# HicB-like antitoxin: nanobody variants

The target is the HicB-like antitoxin of toxin-antitoxin system domain-containing protein.

Target sequence: MTKLRYPVLVSPLLPEDGGGFLATVPDLPGCMSDGETPQDAISNVQDAIESWIEAAHDVGRDISQPSLQAALG

Starting nanobody, numbered sequentially along the chain: QVQLQESGGGLVQAGGSLRLSCKASGITDRITRTTWYRQAPGKERELVALIYIDGSTDTVDSVKGRFTISRDNVQNTVYLEMNNLKPEDTAVYYCNALTWTGNAQYWGQGTQVTVSS

The predicted pose of the binder on its target:
């Protein structure tokens, strides 16, 4: 399977949110998942991306292409 | 944990209106998407409408213009306003919530909508 590579933003969660880390996908509104480590959050958010894309196909929504991180320089 | 309870279903004549409610309880501030599905007898479950955490919505073409999904964050309730109902809208309607904690999905028990001709 050729995977689309969406940029992922990882940030720590506050203790009242259960601690750990939250991975969010800025190009896909509402696409996010947590993990105990930053690596776990990044891994778990891949499942969230697949779910987001499946739902978008079901409703006929155009799916945003991953933001290209232009090569610096 | 999130629990979902649907309500508002019933028997209505064609051309009529219903508003379904999906009340969420538990840790509801972690819901990223709420979706209404329906399943008619002998058919596969199909997505009807969804609302994302940012308030944006999508609705399938077959019900566009007739069904509207909305959310009340104070009541933790997602609504499906159904207008100009047709016999083919007869189905059990389910709500589904996706949370960012654990990529977990939660389902309600469903509410029956029956549209008589």
């Amino acid at each position: 399977m050729t995977k689309l590579r969406y940029p992922v933003l990882v940030s720590p969660l506050l203790p009242e949110d259960g601690g750990g880390f939250l991975a969010t996908v800025p190009d896909l509104p509402g696409c996010m998942s947590d993990g105990e480590t930053p690596q776990d959050a990044i891994s778990n958010v891949q499942d969230a991306i697949e779910s987001w894309i499946e739902a978008a196909h079901d409703v006929g929504r155009d799916i945003s292409q991953p933001s290209l991180q232009a090569a610096l320089g | 944990q999130v629990q979902l309870q649907e309500s508002g279903g019933g028997l209505v004549q064609a051309g009529g209106s219903l508003r379904l409610s999906c009340k969420a309880s538990g840790i509801t501030d972690r819901i990223t998407r709420t979706t209404w599905y329906r399943q008619a007898p002998g058919k596969e479950r199909e997505l009807v409408a969804l609302i994302y955490i940012d308030g944006s919505t999508d609705t399938v073409d077959s019900v566009k213009g007739r069904f509207t999904i909305s959310r009340d964050n104070v009541q933790n309730t997602v609504y499906l306003e159904m207008n100009n109902l047709k016999p083919e809208d007869t189905a059990v309607y389910y709500c589904n919530a996706l949370t960012w904690t654990g990529n977990a999905q939660y389902w309600g028990q469903g509410t029956q909508v029956t549209v008589s001709s």

All structures and binding outcomes below are computer predictions; nothing here was measured.

1. T57A, in CDR2 of the nanobody, was more likely to bind than the starting design, by the model, and was carried forward as the new baseline. Neither Thr57 nor Ala57 had a steady contact with the target. The changes were at neighbours: Arg33 gained a hydrogen bond to the backbone of the target's Ser51, and Tyr52 now packed against Gly30. Those gains may account for the result, but the edit made no contact that would explain it directly.

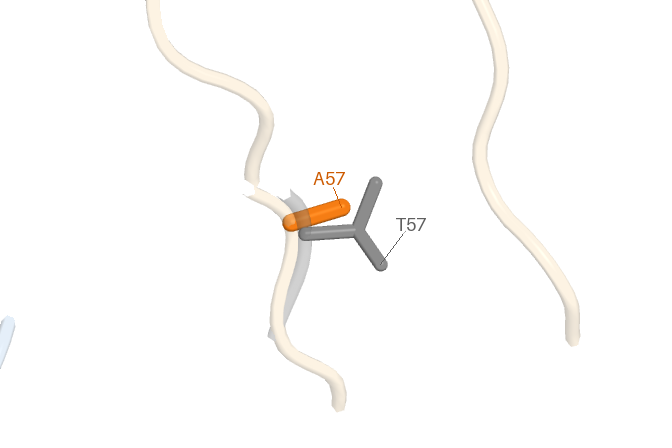
T57A close-up, with the old side chain in gray and the new one in orange; target residues would be blue, but none is close enough to be drawn. Here and below, any dashes link polar atoms that lie close in one sampled model; a bond that most other predictions lack is treated as absent in the text.

2. S56D/N103R, pairing a CDR2 edit with one in CDR3, ranked lower than the baseline in the predictions and was dropped. Ser56 had only grazed the target's Arg61, whereas Asp56 formed a salt bridge with it. Asn103 had hydrogen-bonded to Ser33 and to the backbone of Asn44; Arg103 lost both bonds and packed on Ser33 and Asp47 instead. The lost polar contacts probably outweighed the new salt bridge, though the two edits were not tested apart.

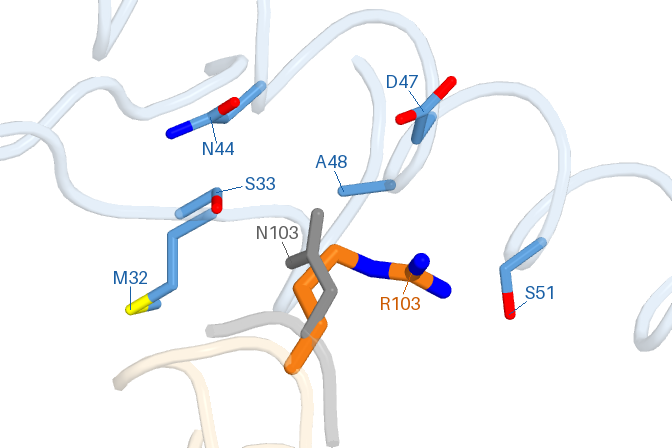
N103R close-up, with target residues including Ser33, Asn44 and Asp47.

3. L50I/Y52A, both in CDR2, was far less likely to bind than the baseline, by the model, so the baseline stood. Ile50 kept Leu50's packing on Ala55 and Val59 of the target. Tyr52 had covered Gly30 and Trp52, and Ala52 had no steady contact at all. Arg33's bond to the backbone of Ser51 and Leu47's packing on Val59 also disappeared. Losing a large aromatic side chain beside the target's Trp52 is a likely reason, although the pair does not isolate it.

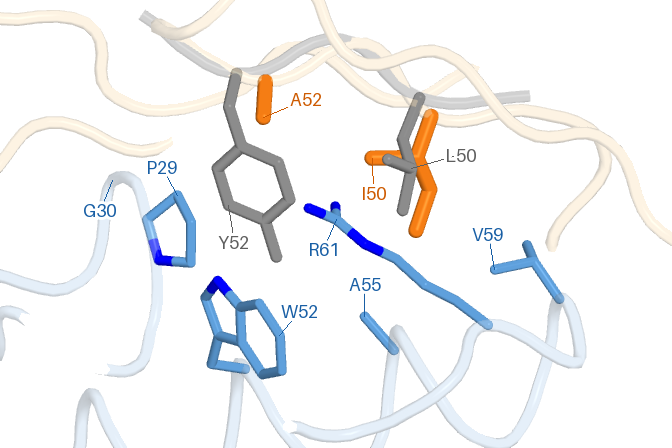
Close-up of L50I and Y52A, with target residues including Trp52, Ala55 and Val59.

4. R30H/S56R, in CDR1 and CDR2, underperformed the baseline in silico and was not kept. Arg30 had packed on the target's Asp17, which His30 only grazed. At position 56, the new arginine sat close to the target's Arg61, a like charge, where serine had been neutral. Both changes look unfavorable on charge grounds, and the variant cannot say which mattered more.

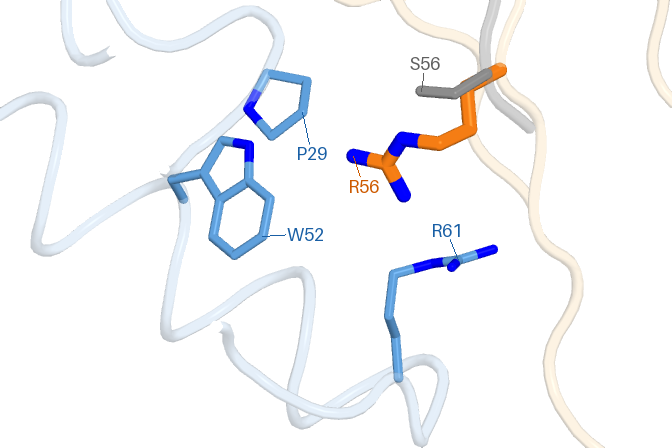
S56R close-up, with Pro29, Trp52 and Arg61 of the target.

5. S56G/D58N, again in CDR2, came out level with the baseline in the predictions, and the baseline was retained. Gly56 gave up Ser56's slight contact with Arg61. Asn58 still packed on Val59 and Arg61 but, being uncharged, lost the salt bridge that Asp58 had made with Arg61. Leu47 also stopped packing on Val59. The even result suggests that the salt bridge added little here, unless the other edit compensated for its loss.

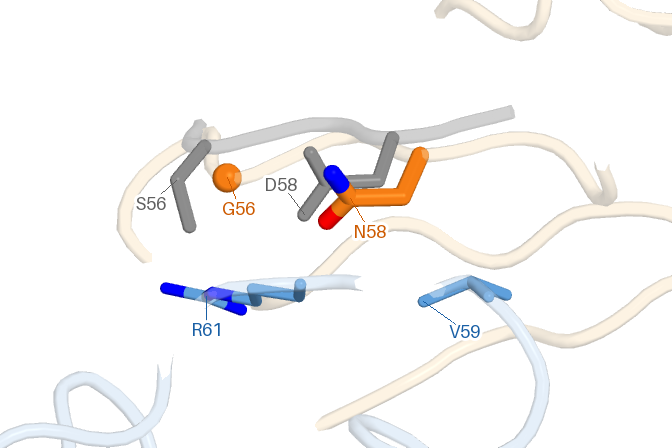
Close-up of S56G and D58N, with Val59 and Arg61 of the target.

6. S56N/G102H, joining CDR2 and CDR3 edits, was about as likely to bind as the baseline, by the model, and did not replace it. Asn56 made a hydrogen bond to the target's Arg61, which Ser56 had only grazed. His102 kept the hydrogen bond that Gly102's backbone made to Asp34. Against that, Arg33 lost its bond to the backbone of Ser51, and Leu47 its packing on Val59. These gains and losses may have roughly cancelled.

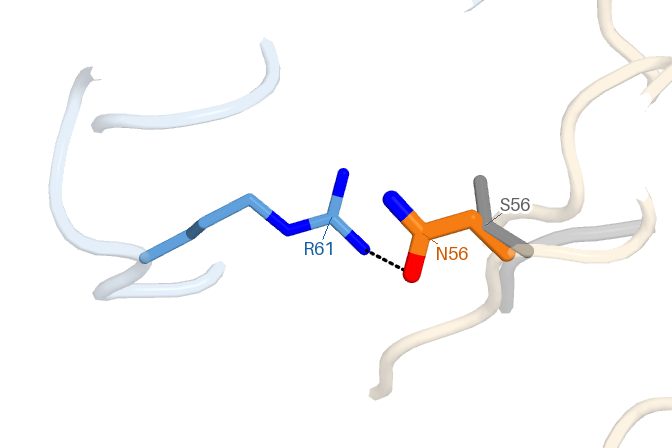
S56N close-up, with Arg61 of the target.

7. D54A, a single edit in CDR2, ranked below the baseline in silico and was set aside. Asp54 and Ala54 both made only slight contact with the target's Pro29, so the position itself shows little difference. Elsewhere, Trp100 lost its backbone-to-backbone hydrogen bond with Asp34. That loss may have contributed, but the contacts do not show how the edit led to it.

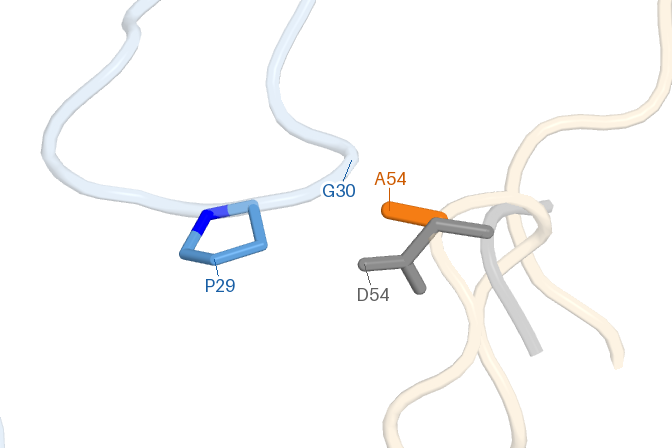
D54A close-up, with Pro29 and Gly30 of the target.

8. N103S, in CDR3, was less likely to bind than the baseline, by the model, which therefore stayed in place. Asn103 had hydrogen-bonded both to Ser33 and to the backbone of Asn44 on the target. Ser103 held on to the first bond and lost the second. Serine's side chain is shorter and probably cannot serve both partners. With no other edit present, this points to position 103 itself.

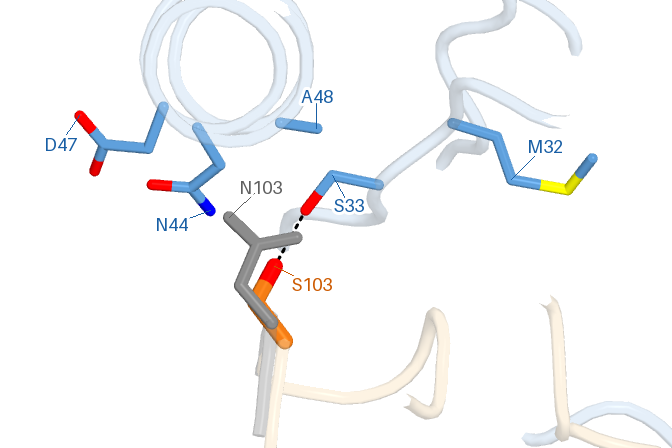
N103S close-up, with target residues including Ser33 and Asn44.

9. R33Y, in CDR1, fell far below the baseline in the predicted ranking, and the edit was discarded. Arg33 had hydrogen-bonded to Ser51 on a target helix, through both that residue's side chain and its backbone. For Tyr33 the model gave no placement reliable enough to interpret, so its contacts cannot be described. Tyrosine lacks arginine's charge and its several hydrogen-bonding groups, which may be why it was a poor substitute.

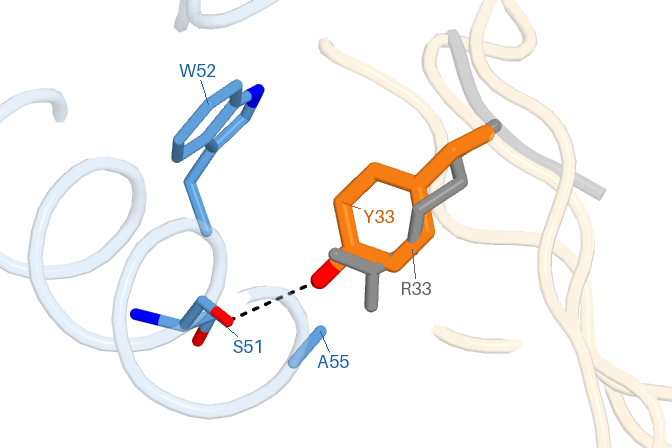
R33Y close-up, with Ser51, Trp52 and Ala55 of the target.

10. T32A/D58L, in CDR1 and CDR2, did far worse than the baseline in silico, leaving it unchanged. Ala32 kept Thr32's slight contacts with Gly30 and Met32. Leu58 still packed on Val59 and Arg61 but lost Asp58's salt bridge with Arg61, and Leu50 no longer packed on Val59. A greasy side chain beside a charged arginine is a plausible weakness. The missing salt bridge alone is a less convincing cause, since D58N also lost it in a variant that held level.

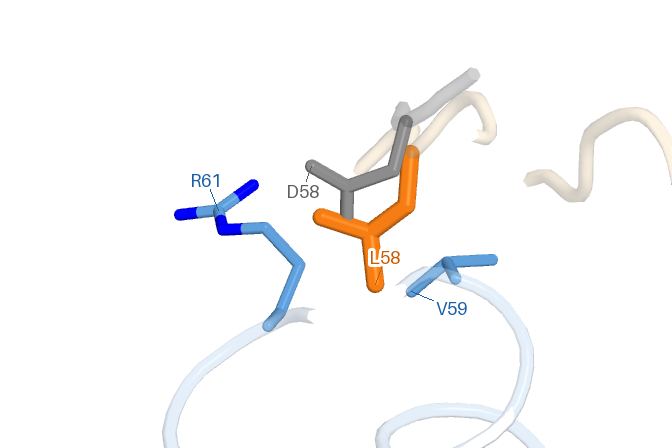
D58L close-up, with Val59 and Arg61 of the target.

11. R33L/W100Y, in CDR1 and CDR3, was much less likely to bind than the baseline, by the model, and went no further. Leu33 lost both of Arg33's hydrogen bonds to Ser51 and had no steady contact of its own. Tyr100 kept the packing on Leu22, Met32 and Asp34 and the backbone bond with Asp34; it gave up Leu13 and added Ser33. Leucine cannot replace arginine's hydrogen bonds, so R33L is the likelier cause, but this pair alone does not prove it.

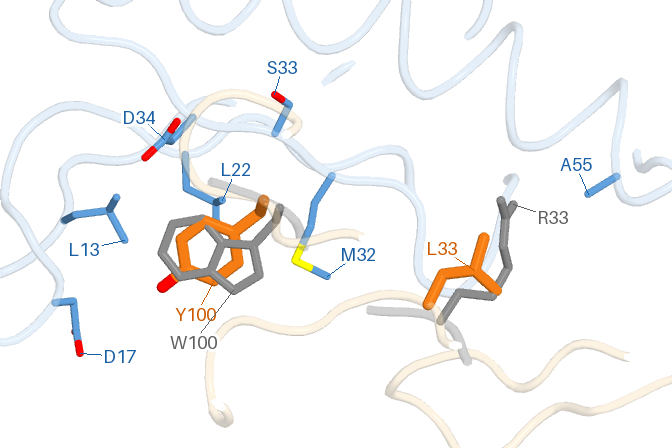
Close-up of R33L and W100Y, with target residues including Leu22, Met32 and Asp34.

12. L50F/S56R, both in CDR2, ranked lower than the baseline in the predictions and was not adopted. Phe50 packed on Ala55 and Val59 just as Leu50 had. Arg56 gained packing on the target's Trp52 but again lay close to the like-charged Arg61. Packing was also lost between Arg30 and Asp17, and between Leu47 and Val59. Charge repulsion at Arg61 may have contributed.

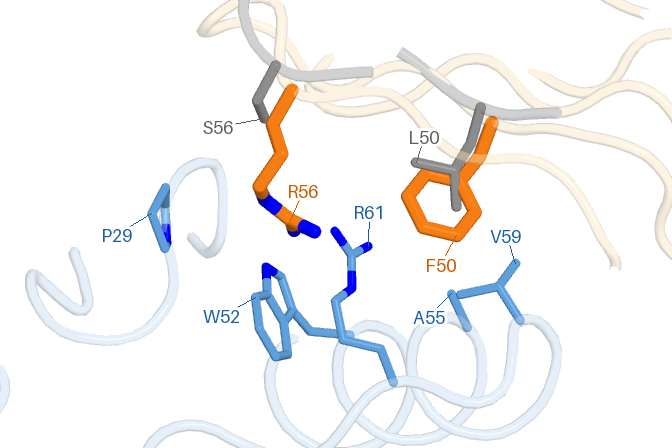
Close-up of L50F and S56R, with target residues including Trp52, Val59 and Arg61.

13. S56R/L98I, in CDR2 and CDR3, underperformed the baseline by a wide margin in silico, so the baseline carried on. Arg56 packed on Pro29 this time, still near the target's Arg61. Ile98 kept Leu98's slight contact with Ser51, while Tyr52 lost its packing on Gly30. Like charges offer a partial reason; the contacts do not explain why the drop was so large.

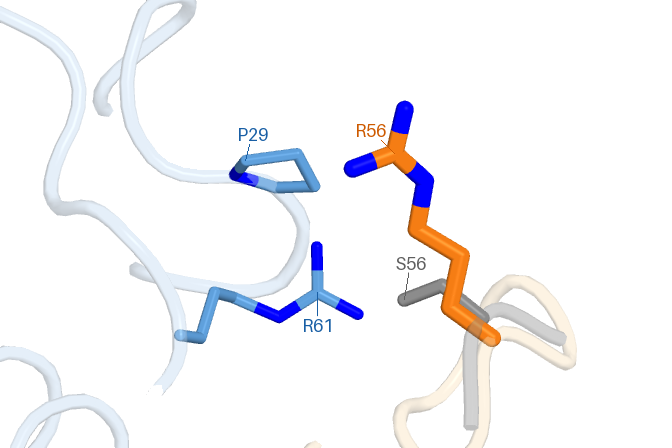
S56R close-up, with Pro29 and Arg61 of the target.

14. Y52E, alone in CDR2, was far less likely to bind than the baseline, by the model, and was rejected. Tyr52 had packed on Gly30 and Trp52; Glu52 swapped that for a salt bridge with Arg61. Arg33 lost both bonds to Ser51 and ended up close to Arg61, a like charge, and Leu47 left Val59. One new salt bridge probably could not make up for the aromatic packing and the hydrogen bonds.

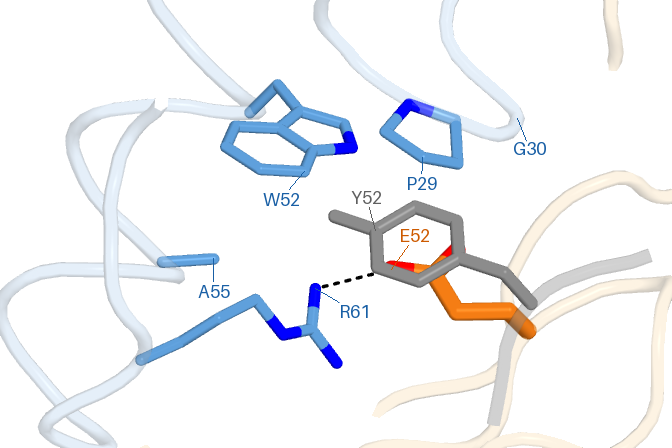
Y52E close-up, with target residues including Gly30, Trp52 and Arg61.

15. Y52H/N103S, in CDR2 and CDR3, ranked beneath the baseline in the predictions and was left out. His52 still packed on the target's Trp52 but not on Gly30. Ser103 again kept the bond to Ser33 and lost the one to Asn44's backbone, and Arg33 lost its bond to Ser51's backbone. N103S had already ranked lower alone, so it may explain much of this result; the share due to Y52H is unknown.

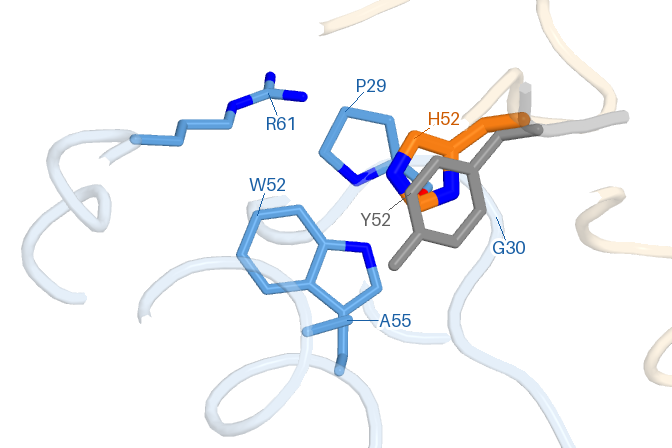
Y52H close-up, with target residues including Gly30 and Trp52.

16. W100Y/Q105E, both in CDR3, outperformed the baseline in silico and became the new baseline. Tyr100 packed on Leu22, Met32 and Asp34, kept the backbone bond with Asp34 and gained a side-chain hydrogen bond to the backbone of Asp17. It gave up Trp100's contact with Leu13, and Arg30 stopped packing on Asp17. Position 105 had no steady target contact before or after. Tyrosine's hydroxyl, which can hydrogen-bond while the ring still packs, may have helped, but Q105E was not tested separately.

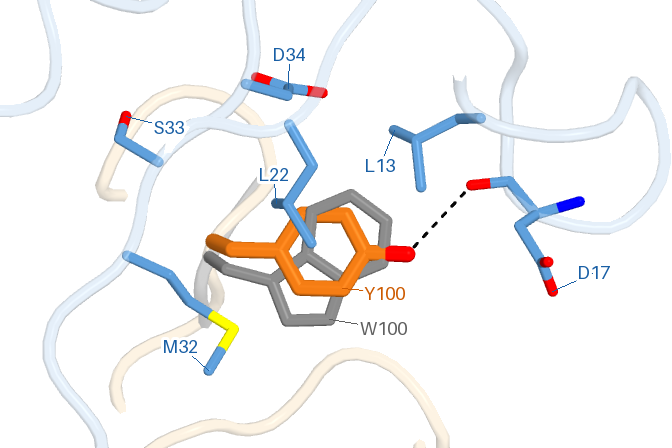
W100Y close-up, with target residues including Asp17, Leu22, Met32 and Asp34.

17. T101Y/G102L, neighbours in CDR3, was less likely to bind than the updated baseline, by the model, and was not carried forward. Tyr101 touched the target's Asp34 as lightly as Thr101 had, and Leu102 kept Gly102's backbone hydrogen bond to Asp34. The listed contacts therefore do not explain the drop. One possibility is that a greasy leucine suits a spot beside a charged aspartate poorly.

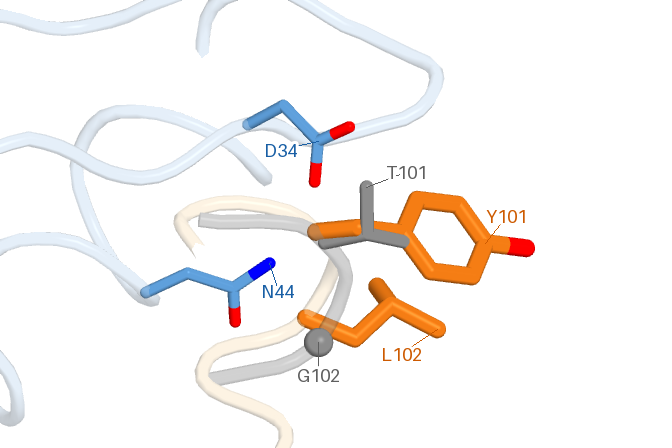
Close-up of T101Y and G102L, with Asp34 and Asn44 of the target.

18. S56W/G102R, in CDR2 and CDR3, ranked higher than the baseline in the predictions and replaced it. Ser56 had hydrogen-bonded to Arg61 in that baseline; Trp56 instead packed on Trp52, Ala55, Ala56 and Arg61. Arg102 kept the backbone bond to Asp34 and added a salt bridge with it. Arg30 regained its packing on Asp17 and bonded to the backbone of Glu16, while Asp54 packed on Pro29. Arg33's bond to Ser51's backbone and Asp58's contacts with Arg61 were lost. Broad aromatic packing and an opposite-charge pair are both plausible reasons, and their shares cannot be separated.

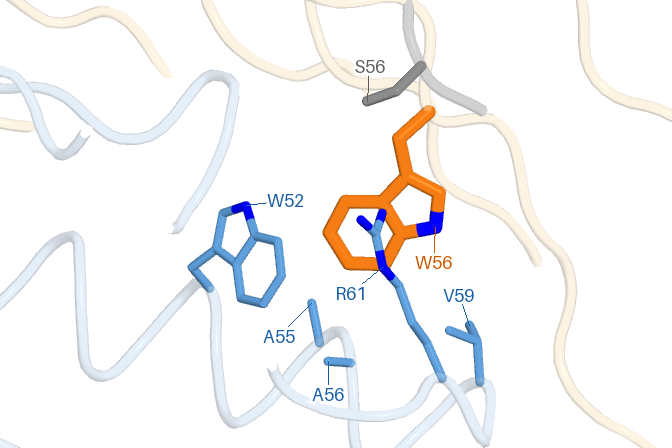
S56W close-up, with target residues including Trp52, Ala55, Ala56 and Arg61.

The overall best was this last variant, carrying T57A, W100Y, Q105E, S56W and G102R. It ranked far higher than the starting design in the predictions.

Final nanobody: QVQLQESGGGLVQAGGSLRLSCKASGITDRITRTTWYRQAPGKERELVALIYIDGWADTVDSVKGRFTISRDNVQNTVYLEMNNLKPEDTAVYYCNALTYTRNAEYWGQGTQVTVSS

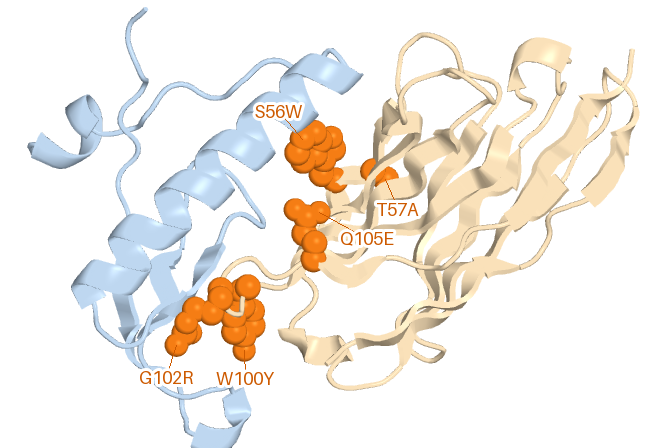
The whole final complex, with the target in pale blue, the binder in pale orange and the side chains that differ from the start shown as orange spheres.

**What this target wants from a binder**

The predictions favor an aromatic side chain at position 52, against the target's Trp52 and Gly30: glutamate did far worse there, as did alanine in a pair. Position 33 favors arginine, which bonds to Ser51; tyrosine failed badly alone, and leucine did so in a pair. Position 103 favors asparagine, which reaches both Ser33 and the backbone of Asn44.

At position 100, tyrosine is favored when Arg33 is kept, though its gain came together with Q105E. Tryptophan at 56 and arginine at 102 are promising, the first for packing across the helix around Trp52 and Ala55, the second for pairing with Asp34, but they were only tested together. Position 50 needs a greasy side chain that packs on Ala55 and Val59; no alternative to leucine was tested alone.

The predictions advise against arginine at 56, near the target's Arg61: all three variants with it ranked lower, always alongside another edit. They also give little support to chasing salt bridges with Arg61, since variants that gained one still ranked lower and the best design has none. Position 54 is best left as aspartate, for reasons the contacts leave unclear.